Nanobody variants against a carbohydrate-binding protein from Eubacteriales

A tryptophan on a beta strand is the most distinctive residue of this site on a carbohydrate-binding domain-containing protein from Eubacteriales. Aliphatic, aromatic and charged side chains lie around it.

Target sequence: MEYQVHTIGTRAELPACPVFLIDHFQWTCRRRPAAWGRMGYLRDTGLCVELVCEERDPLRVYHNPQDPVCRDSALEAFFAFGDLPGEPVRNDGFYCNFELNANGAMYAKLGRGRKNRRPLTPEEYALCSPRAQLGAQSWSAELTVPEALLASQLGRAPFSPGGQFFCNFYKISESPDIEHYVSFSPVDSEKPNFHLPECFARAVLI

Starting nanobody: QVQLQESGGGLVQAGGSLRLSCAASGSLDGINLMGWYRQAPGKQREFVAISYTRSTFYAGSVKGRFTISRDNAKNTVYLQMNSLEPEDTAVYYCNVVIRSGNYWGQGTQVTVSA

A model of the two together, with the target as the first chain:
């Protein structure tokens, strides 16, 4: 899987970015919602992400920052980086994840390997500007992944023209009655686990 | 490989209507998303409308004036454009997204005179 990341000058240009489908149904899927998204690189800001799901009345019990929104209906964005530009990503390498429900509550962590990640600070969280919108037939989530945050964690510029990083996007619920797992890039795992950077799609900045 | 052919563009006076068509052919597999984008001279390409499964989505500037529809038997997507304004002048591109790729047409010119 590969995604071409367009550079945009304003957030209003995000709808012109290429669409990706979140349509690989994995493990137990008691529901099969249709989902898709867009991503662009906003100069001097970071990655702008919009995710959309065709799902009526999404489960949304959680309202607070860092709540376990994967137990609701959630849309998720994961990003991984090699230690140096052009290096392959590893499951024990640096990655971050951003998970939103239809209330706009976000769970977000970053760090090296699943066990050693930390939550975003309140200031870092606020820079992401997480939000959601409910419609009659669908809902959407949007966020910003701040370039300065990634640069501070990597000790280098995360984005350059023609450069690469790795990403995946998910639609999920761990609620037993509606349980489902859907990915943009296929996840090669016997049991449910989205925290596998080696399965992510290649993203190329253009 | 997927090939896309747009048609239905042309010159129209402000307040007029046009209907664009885009026929998809070739190796179509899986679920697809069909859409319309446009690019005015000297500007970046912008989103117009998407049709995916049972949902439609429109750019704010065209909502209420444009209607996307599709004929799945013919693998064709349409854009009905009403109440056209000079600001709608652009090359209109068809887009199809499937699991294997993201495909674009060559574009059709729409020109709206004052």
């Amino acid at each position: 899987m590969e995604y071409q990341v367009h550079t945009i000058g304003t957030r209003a240009e995000l709808p012109a970015c290429p669409v990706f489908l979140i349509d690989h149904f994995q493990w137990t899927c008691r529901r099969r919602p249709a989902a898709w998204g867009r991503m662009g690189y906003l100069r001097d800001t970071g990655l702008c992400v919009e995710l959309v799901c065709e799902e009526r009345d999404p489960l949304r019990v959680y309202h607070n920052p860092q709540d376990p929104v994967c137990r609701d209906s959630a849309l998720e964005a994961f990003f991984a980086f090699g230690d140096l530009p052009g290096e392959p990503v590893r499951n024990d390498g640096f990655y971050c994840n951003f998970e939103l429900n239809a209330n706009g509550a976000m769970y977000a962590k970053l760090g090296r390997g699943r066990k050693n990640r930390r939550p975003l600070t309140p200031e870092e969280y606020a820079l992401c500007s997480p939000r959601a919108q409910l419609g009659a037939q669908s809902w959407s989530a949007e966020l910003t992944v701040p370039e300065a945050l990634l640069a501070s964690q990597l000790g280098r510029a995360p984005f350059s023209p023609g450069g690469q990083f790795f990403c995946n996007f998910y639609k999920i619920s761990e609620s037993p009655d509606i349980e489902h797992y859907v990915s943009f890039s296929p996840v090669d795992s016997e049991k449910p686990n989205f925290h596998l950077p080696e399965c992510f799609a290649r993203a190329v900045l253009i | 490989q997927v090939q896309l052919q747009e048609s239905g563009g042309g010159l129209v006076q402000a307040g007029g209507s046009l209907r664009l068509s885009c026929a998809a052919s070739g190796s179509l597999d899986g679920i697809n998303l069909m859409g319309w984008y446009r690019q005015a001279p000297g500007k970046q390409r912008e989103f117009v409308a998407i049709s995916y499964t049972r949902s439609t989505f429109y750019a704010g500037s065209v909502k209420g004036r444009f209607t996307i529809s599709r004929d799945n038997a013919k693998n064709t997507v349409y854009l009905q454009m009403n109440s056209l304004e000079p600001e709608d002048t652009a090359v209109y591109y068809c887009n199809v997204v499937i699991r294997s790729g993201n495909y674009w047409g060559q574009g059709t010119q729409v020109t709206v005179s004052a």

Structures and binding effects alike were computed, and none was measured. Numbering runs sequentially along each chain, without an antibody scheme. Each variant was made from, and compared with, the best design so far, called the reference. The first reference was the starting nanobody, which could not be placed reliably on the target.

1. Ser55 to Asp, in the binder's CDR2, ranked worse. The replacement added a negative charge, but neither design had a dependable binding mode, so contacts could not explain the difference.

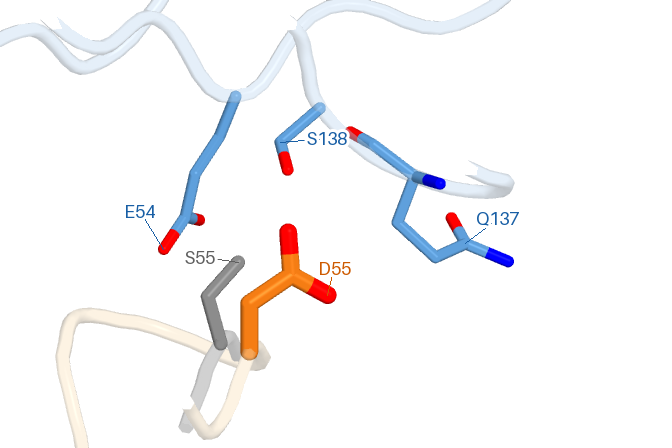
Ser55 to Asp near target Glu54, Gln137 and Ser138, with the old side chain gray, the new one orange and target residues blue. Only one of the repeated predictions is pictured each time, with dashes for its possible hydrogen bonds; the description keeps to bonds found in a majority of the models.

2. Arg99 to Leu, in CDR3, was predicted to impair binding. A long cationic side chain became a shorter hydrophobic one. The placement stayed uncertain, leaving no particular interaction to blame.

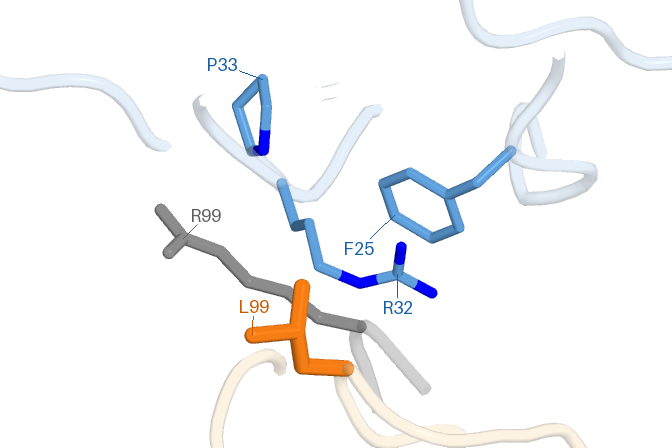
Arg99 to Leu with target Phe25, Arg32 and Pro33, the old binder laid onto the new pose.

3. Ile31 to Leu, in CDR1, ranked far better and became the reference. The nanobody now had a credible pose, although Leu31 only grazed target Leu21, too little to account for the gain. Moving the branch away from the backbone may have let the loop settle differently.

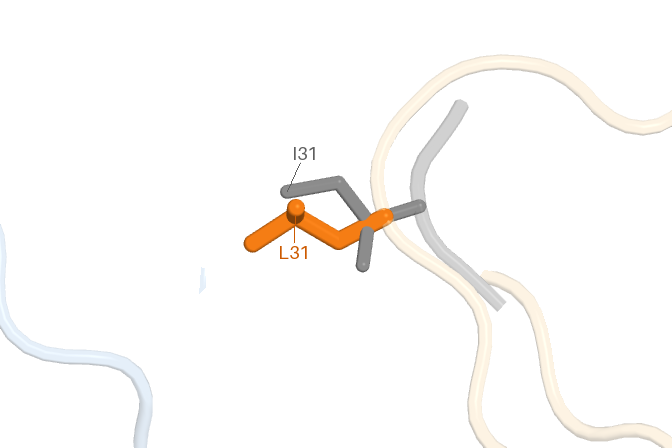
Ile31 to Leu, with no target residue close enough to be drawn.

4. Leu31 to Phe was predicted to be very harmful. The ring lay against target Phe25, but binder Asn102 lost its hydrogen bond to the backbone of target Val19. The larger side chain may have shifted the nanobody, gaining an aromatic contact at the expense of the fit in CDR3.

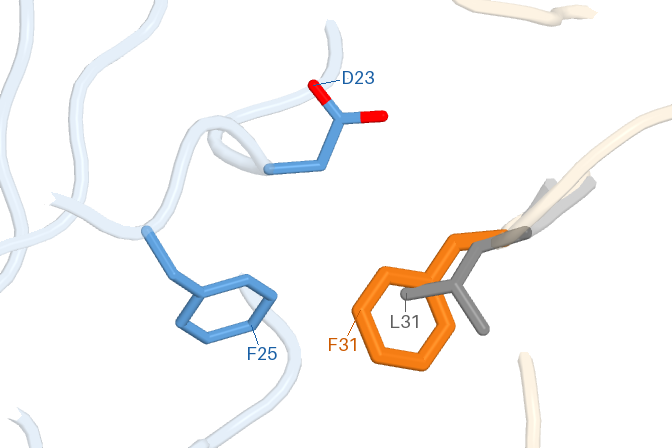
Leu31 to Phe with target Asp23 and Phe25.

5. Thr53 to Ala with Phe57 to Leu, both in CDR2, ranked far worse. In the reference, Thr53 touched target Ala34 and hydrogen-bonded to Glu54, while Phe57 rested against target Trp36, Val52 and Ser138. With both the hydroxyl and the ring gone, the pose became unreliable, and either loss could have been responsible.

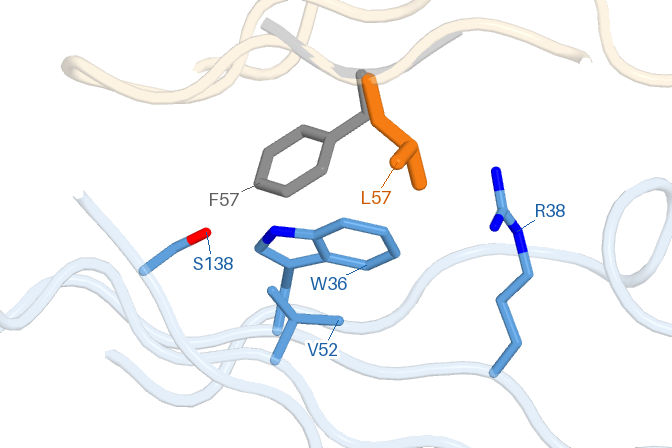
Phe57 to Leu with target Trp36, Arg38, Val52 and Ser138, the variant laid onto the earlier design's pose.

6. Tyr52 to Phe with Thr53 to Arg was predicted to improve binding greatly, and both were carried forward. Phe52 kept the tyrosine's contacts with target Ala34 and Trp36 but left Leu21. Arg53 still touched Ala34 and formed a salt bridge to target Glu54 where threonine had made a hydrogen bond. Binder Leu31 reached Ala34, Leu33 moved from target Leu21 to Val19, and Ser55 no longer pressed against Glu54. Removing a hydroxyl from a hydrophobic patch and pairing opposite charges were both plausible benefits, but they were not tested separately.

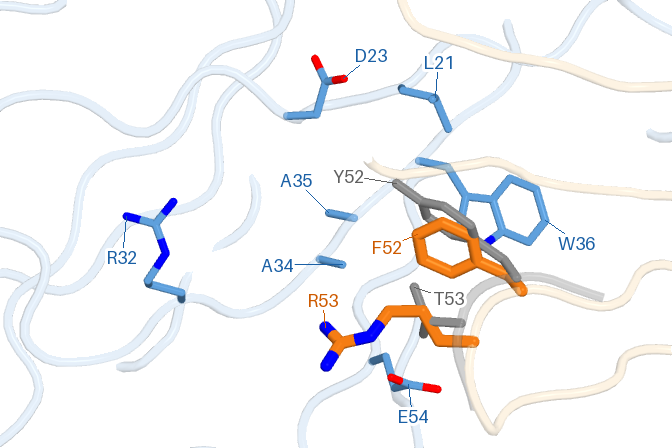
Tyr52 to Phe and Thr53 to Arg with target Leu21, Asp23, Arg32, Ala34, Ala35, Trp36 and Glu54.

7. With Ser55 to Pro and Arg99 to Lys, the nanobody was predicted to bind much more weakly, and its placement became doubtful. Ser55 had hydrogen-bonded to target Glu54 through both backbone and side chain, whereas proline has neither an amide hydrogen nor a hydroxyl. Arg99 had lain along target Asp23 and His24, bonding to the backbone and carboxylate of Asp23. Lysine kept the charge but may not have reproduced that geometry.

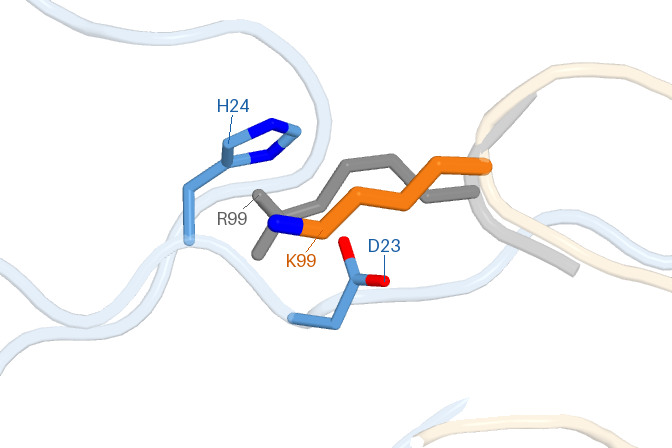
Arg99 to Lys with target Asp23 and His24.

8. Phe57 to Gly ranked worse. The ring had covered target Trp36, Val52 and Ser138, and glycine made no lasting contact. This single replacement suggested that covering the patch was worthwhile, though added backbone flexibility may also have counted.

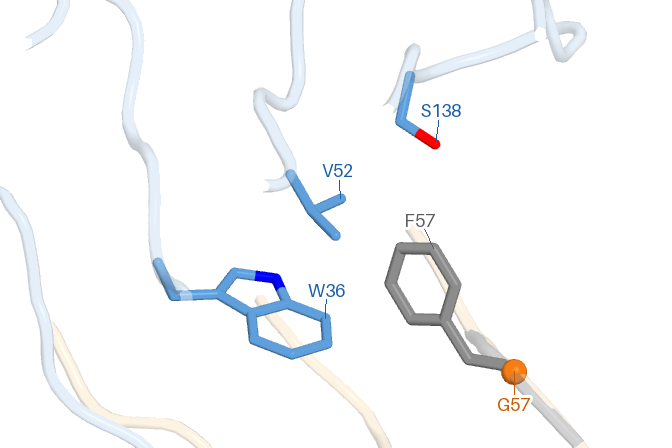
Phe57 to Gly with target Trp36, Val52 and Ser138.

9. Arg53 to Gln with Arg54 to Leu was predicted to be helpful and gave the new reference. Gln53 exchanged the salt bridge to target Glu54 for a hydrogen bond and lost the contact with Ala34. Binder Leu54 kept the arginine's backbone hydrogen bond to Glu54. The salt bridge thus appeared dispensable, but the contacts did not explain the gain or show which replacement produced it.

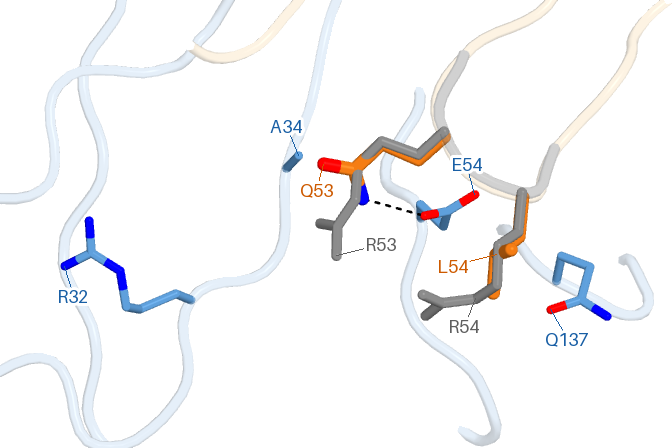
Arg53 to Gln and Arg54 to Leu with target Arg32, Ala34, Glu54 and Gln137.

10. Leu31 to Lys with Leu33 to Tyr, both in CDR1, was predicted to impair binding severely. Leu31 had sat against target Phe25 and Ala34, and Leu33 against Val19 and Trp36. No trustworthy pose remained, perhaps because a charge and a bulky phenol suited these nonpolar surfaces poorly.

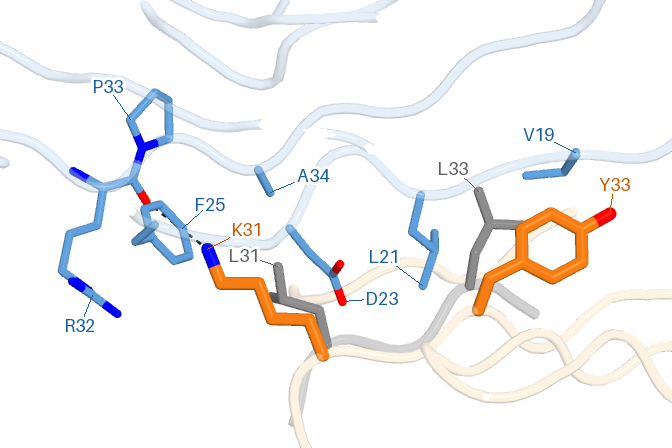
Leu31 to Lys and Leu33 to Tyr with target Val19, Leu21, Asp23, Phe25, Arg32, Pro33 and Ala34.

11. Ile50 to Tyr, in CDR2, ranked worse. Isoleucine had touched target Trp36, whereas tyrosine met Val19, which binder Leu33 ceased to contact. Binder Tyr37 gained a hydrogen bond to the backbone of target Pro15, and binder Phe52 and Gln53 reached Ala35 and Ala34, respectively. These additions apparently did not make up for the disturbed hydrophobic packing.

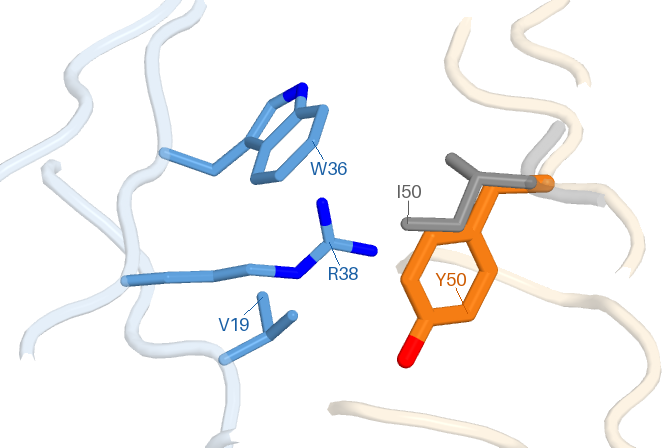
Ile50 to Tyr with target Val19, Trp36 and Arg38.

12. Leu33 to Phe with Phe57 to Met ranked far worse. Phe33 kept target Val19 but lost Trp36, while Met57 kept Trp36 but lost Val52. Binder Phe52 spread onto target Leu21, Ala35 and Glu54, and Gln53 no longer nestled against Glu54. Both replacements were hydrophobic, so shape probably mattered.

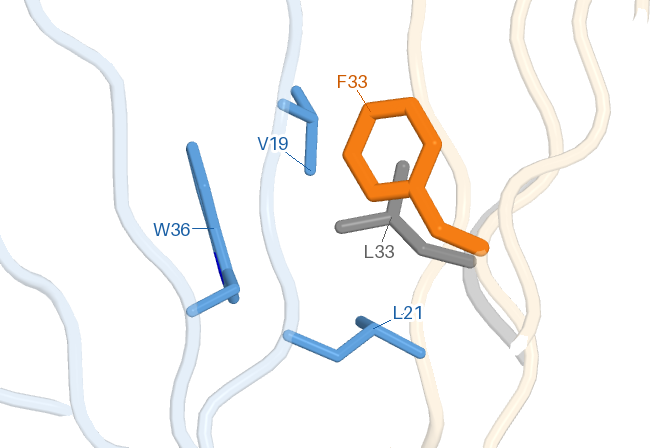
Leu33 to Phe with target Val19, Leu21 and Trp36.

13. Val97 to Phe with Arg99 to Asn, both in CDR3, was predicted to be very harmful and left the binding mode unresolved. Val97 had fitted against target Val19 and Leu21, where a ring may have been too large. Asparagine lacked the charge for Arg99's salt bridge to target Asp23, and perhaps the reach to His24. Either could have caused the drop.

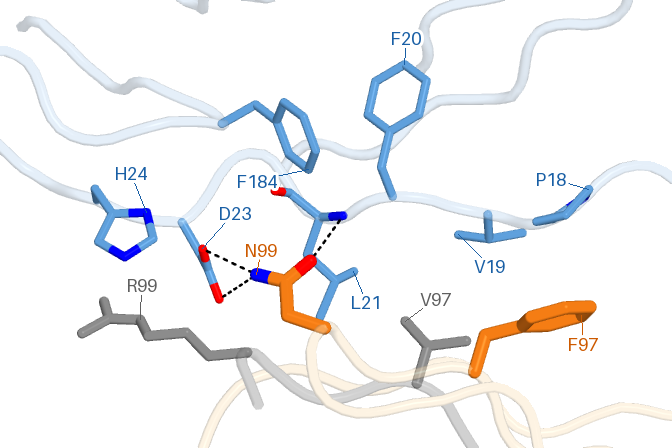
Val97 to Phe and Arg99 to Asn with target Pro18, Val19, Phe20, Leu21, Asp23, His24 and Phe184.

14. Leu33 to Lys with Ile50 to Leu gave a variant predicted to bind far more weakly. Both original residues had contacted target Trp36, with Leu33 also touching Val19, and the variant could not be placed with confidence. A charge against that nonpolar surface was the likelier cause, though the altered branching at position 50 could have contributed.

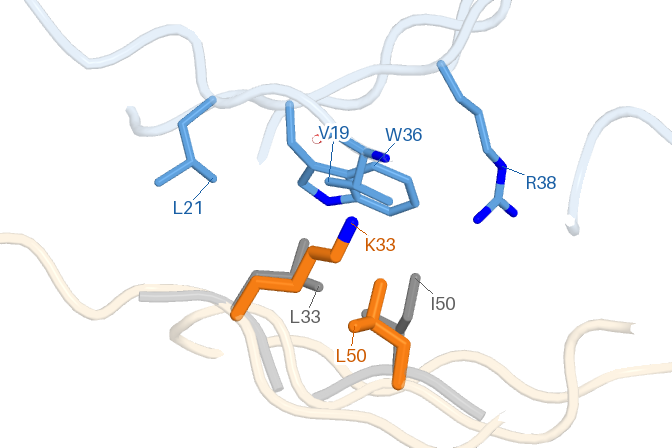
Leu33 to Lys and Ile50 to Leu with target Val19, Leu21, Trp36 and Arg38, the variant laid onto the earlier design's pose.

15. Phe52 to Met with Asn102 to Val ranked far worse. Met52 retained target Ala34 and Trp36 and added Glu54, but Val102 only brushed target Val19, whose backbone the asparagine had hydrogen-bonded. Binder Leu31 gained contact with Leu21 and Ser55 with Glu54, while Ile50, Gln53 and Arg99 lost their close packing with target Trp36, Glu54 and Asp23, respectively. The whole interface seemed to have shifted, and neither replacement could be singled out.

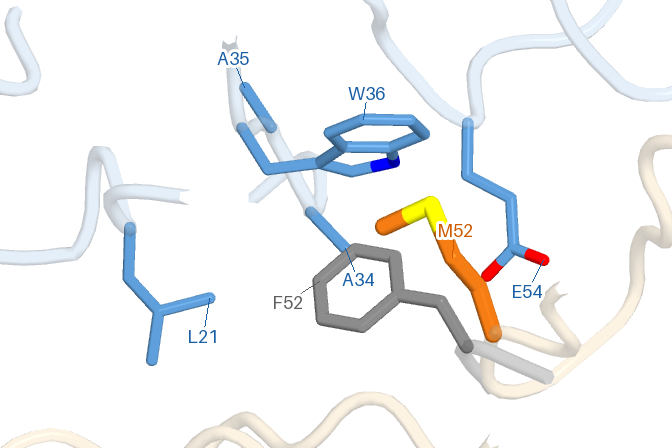
Phe52 to Met with target Leu21, Ala34, Ala35, Trp36 and Glu54.

The best design was variant 9, which ranked far better than the start and had a confidently predicted interface. It carried Ile31 to Leu, Tyr52 to Phe, Thr53 to Gln and Arg54 to Leu.

Final nanobody: QVQLQESGGGLVQAGGSLRLSCAASGSLDGLNLMGWYRQAPGKQREFVAISFQLSTFYAGSVKGRFTISRDNAKNTVYLQMNSLEPEDTAVYYCNVVIRSGNYWGQGTQVTVSA

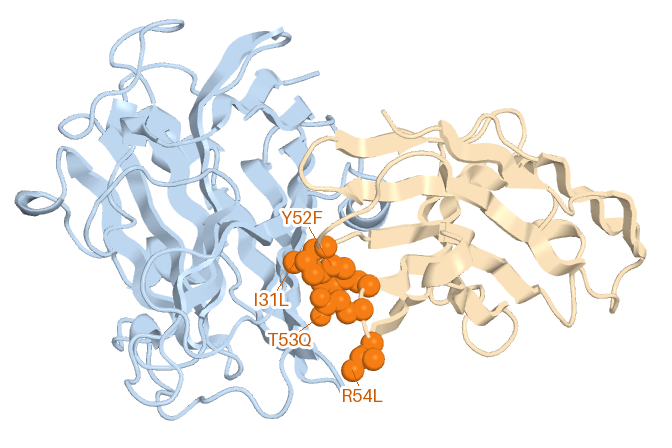
The final complex, with the target pale blue, the binder pale orange and side chains that differ from the start as orange spheres.

The predictions favored a closely fitted hydrophobic surface around target Trp36, supplied by aliphatic Leu33 and Ile50 and aromatic Phe52 and Phe57 on the binder. Beside it, binder Leu31 met target Phe25 and Ala34, Val97 met Val19 and Leu21, and framework Phe47, never varied, met Pro15.

They also favored specific polar partners: binder Gln53, Ser55 and the Leu54 backbone for target Glu54, Arg99 for Asp23, and Asn102 for the Val19 backbone. A positive charge at binder position 53 did not appear necessary.

Single replacements argued against Phe at binder position 31, Tyr at 50 and Gly at 57. Paired replacements argued, less conclusively, against lysine at 31 or 33, rings at 33 or 97, and disturbing the hydrogen-bonding residues at 55, 99 and 102.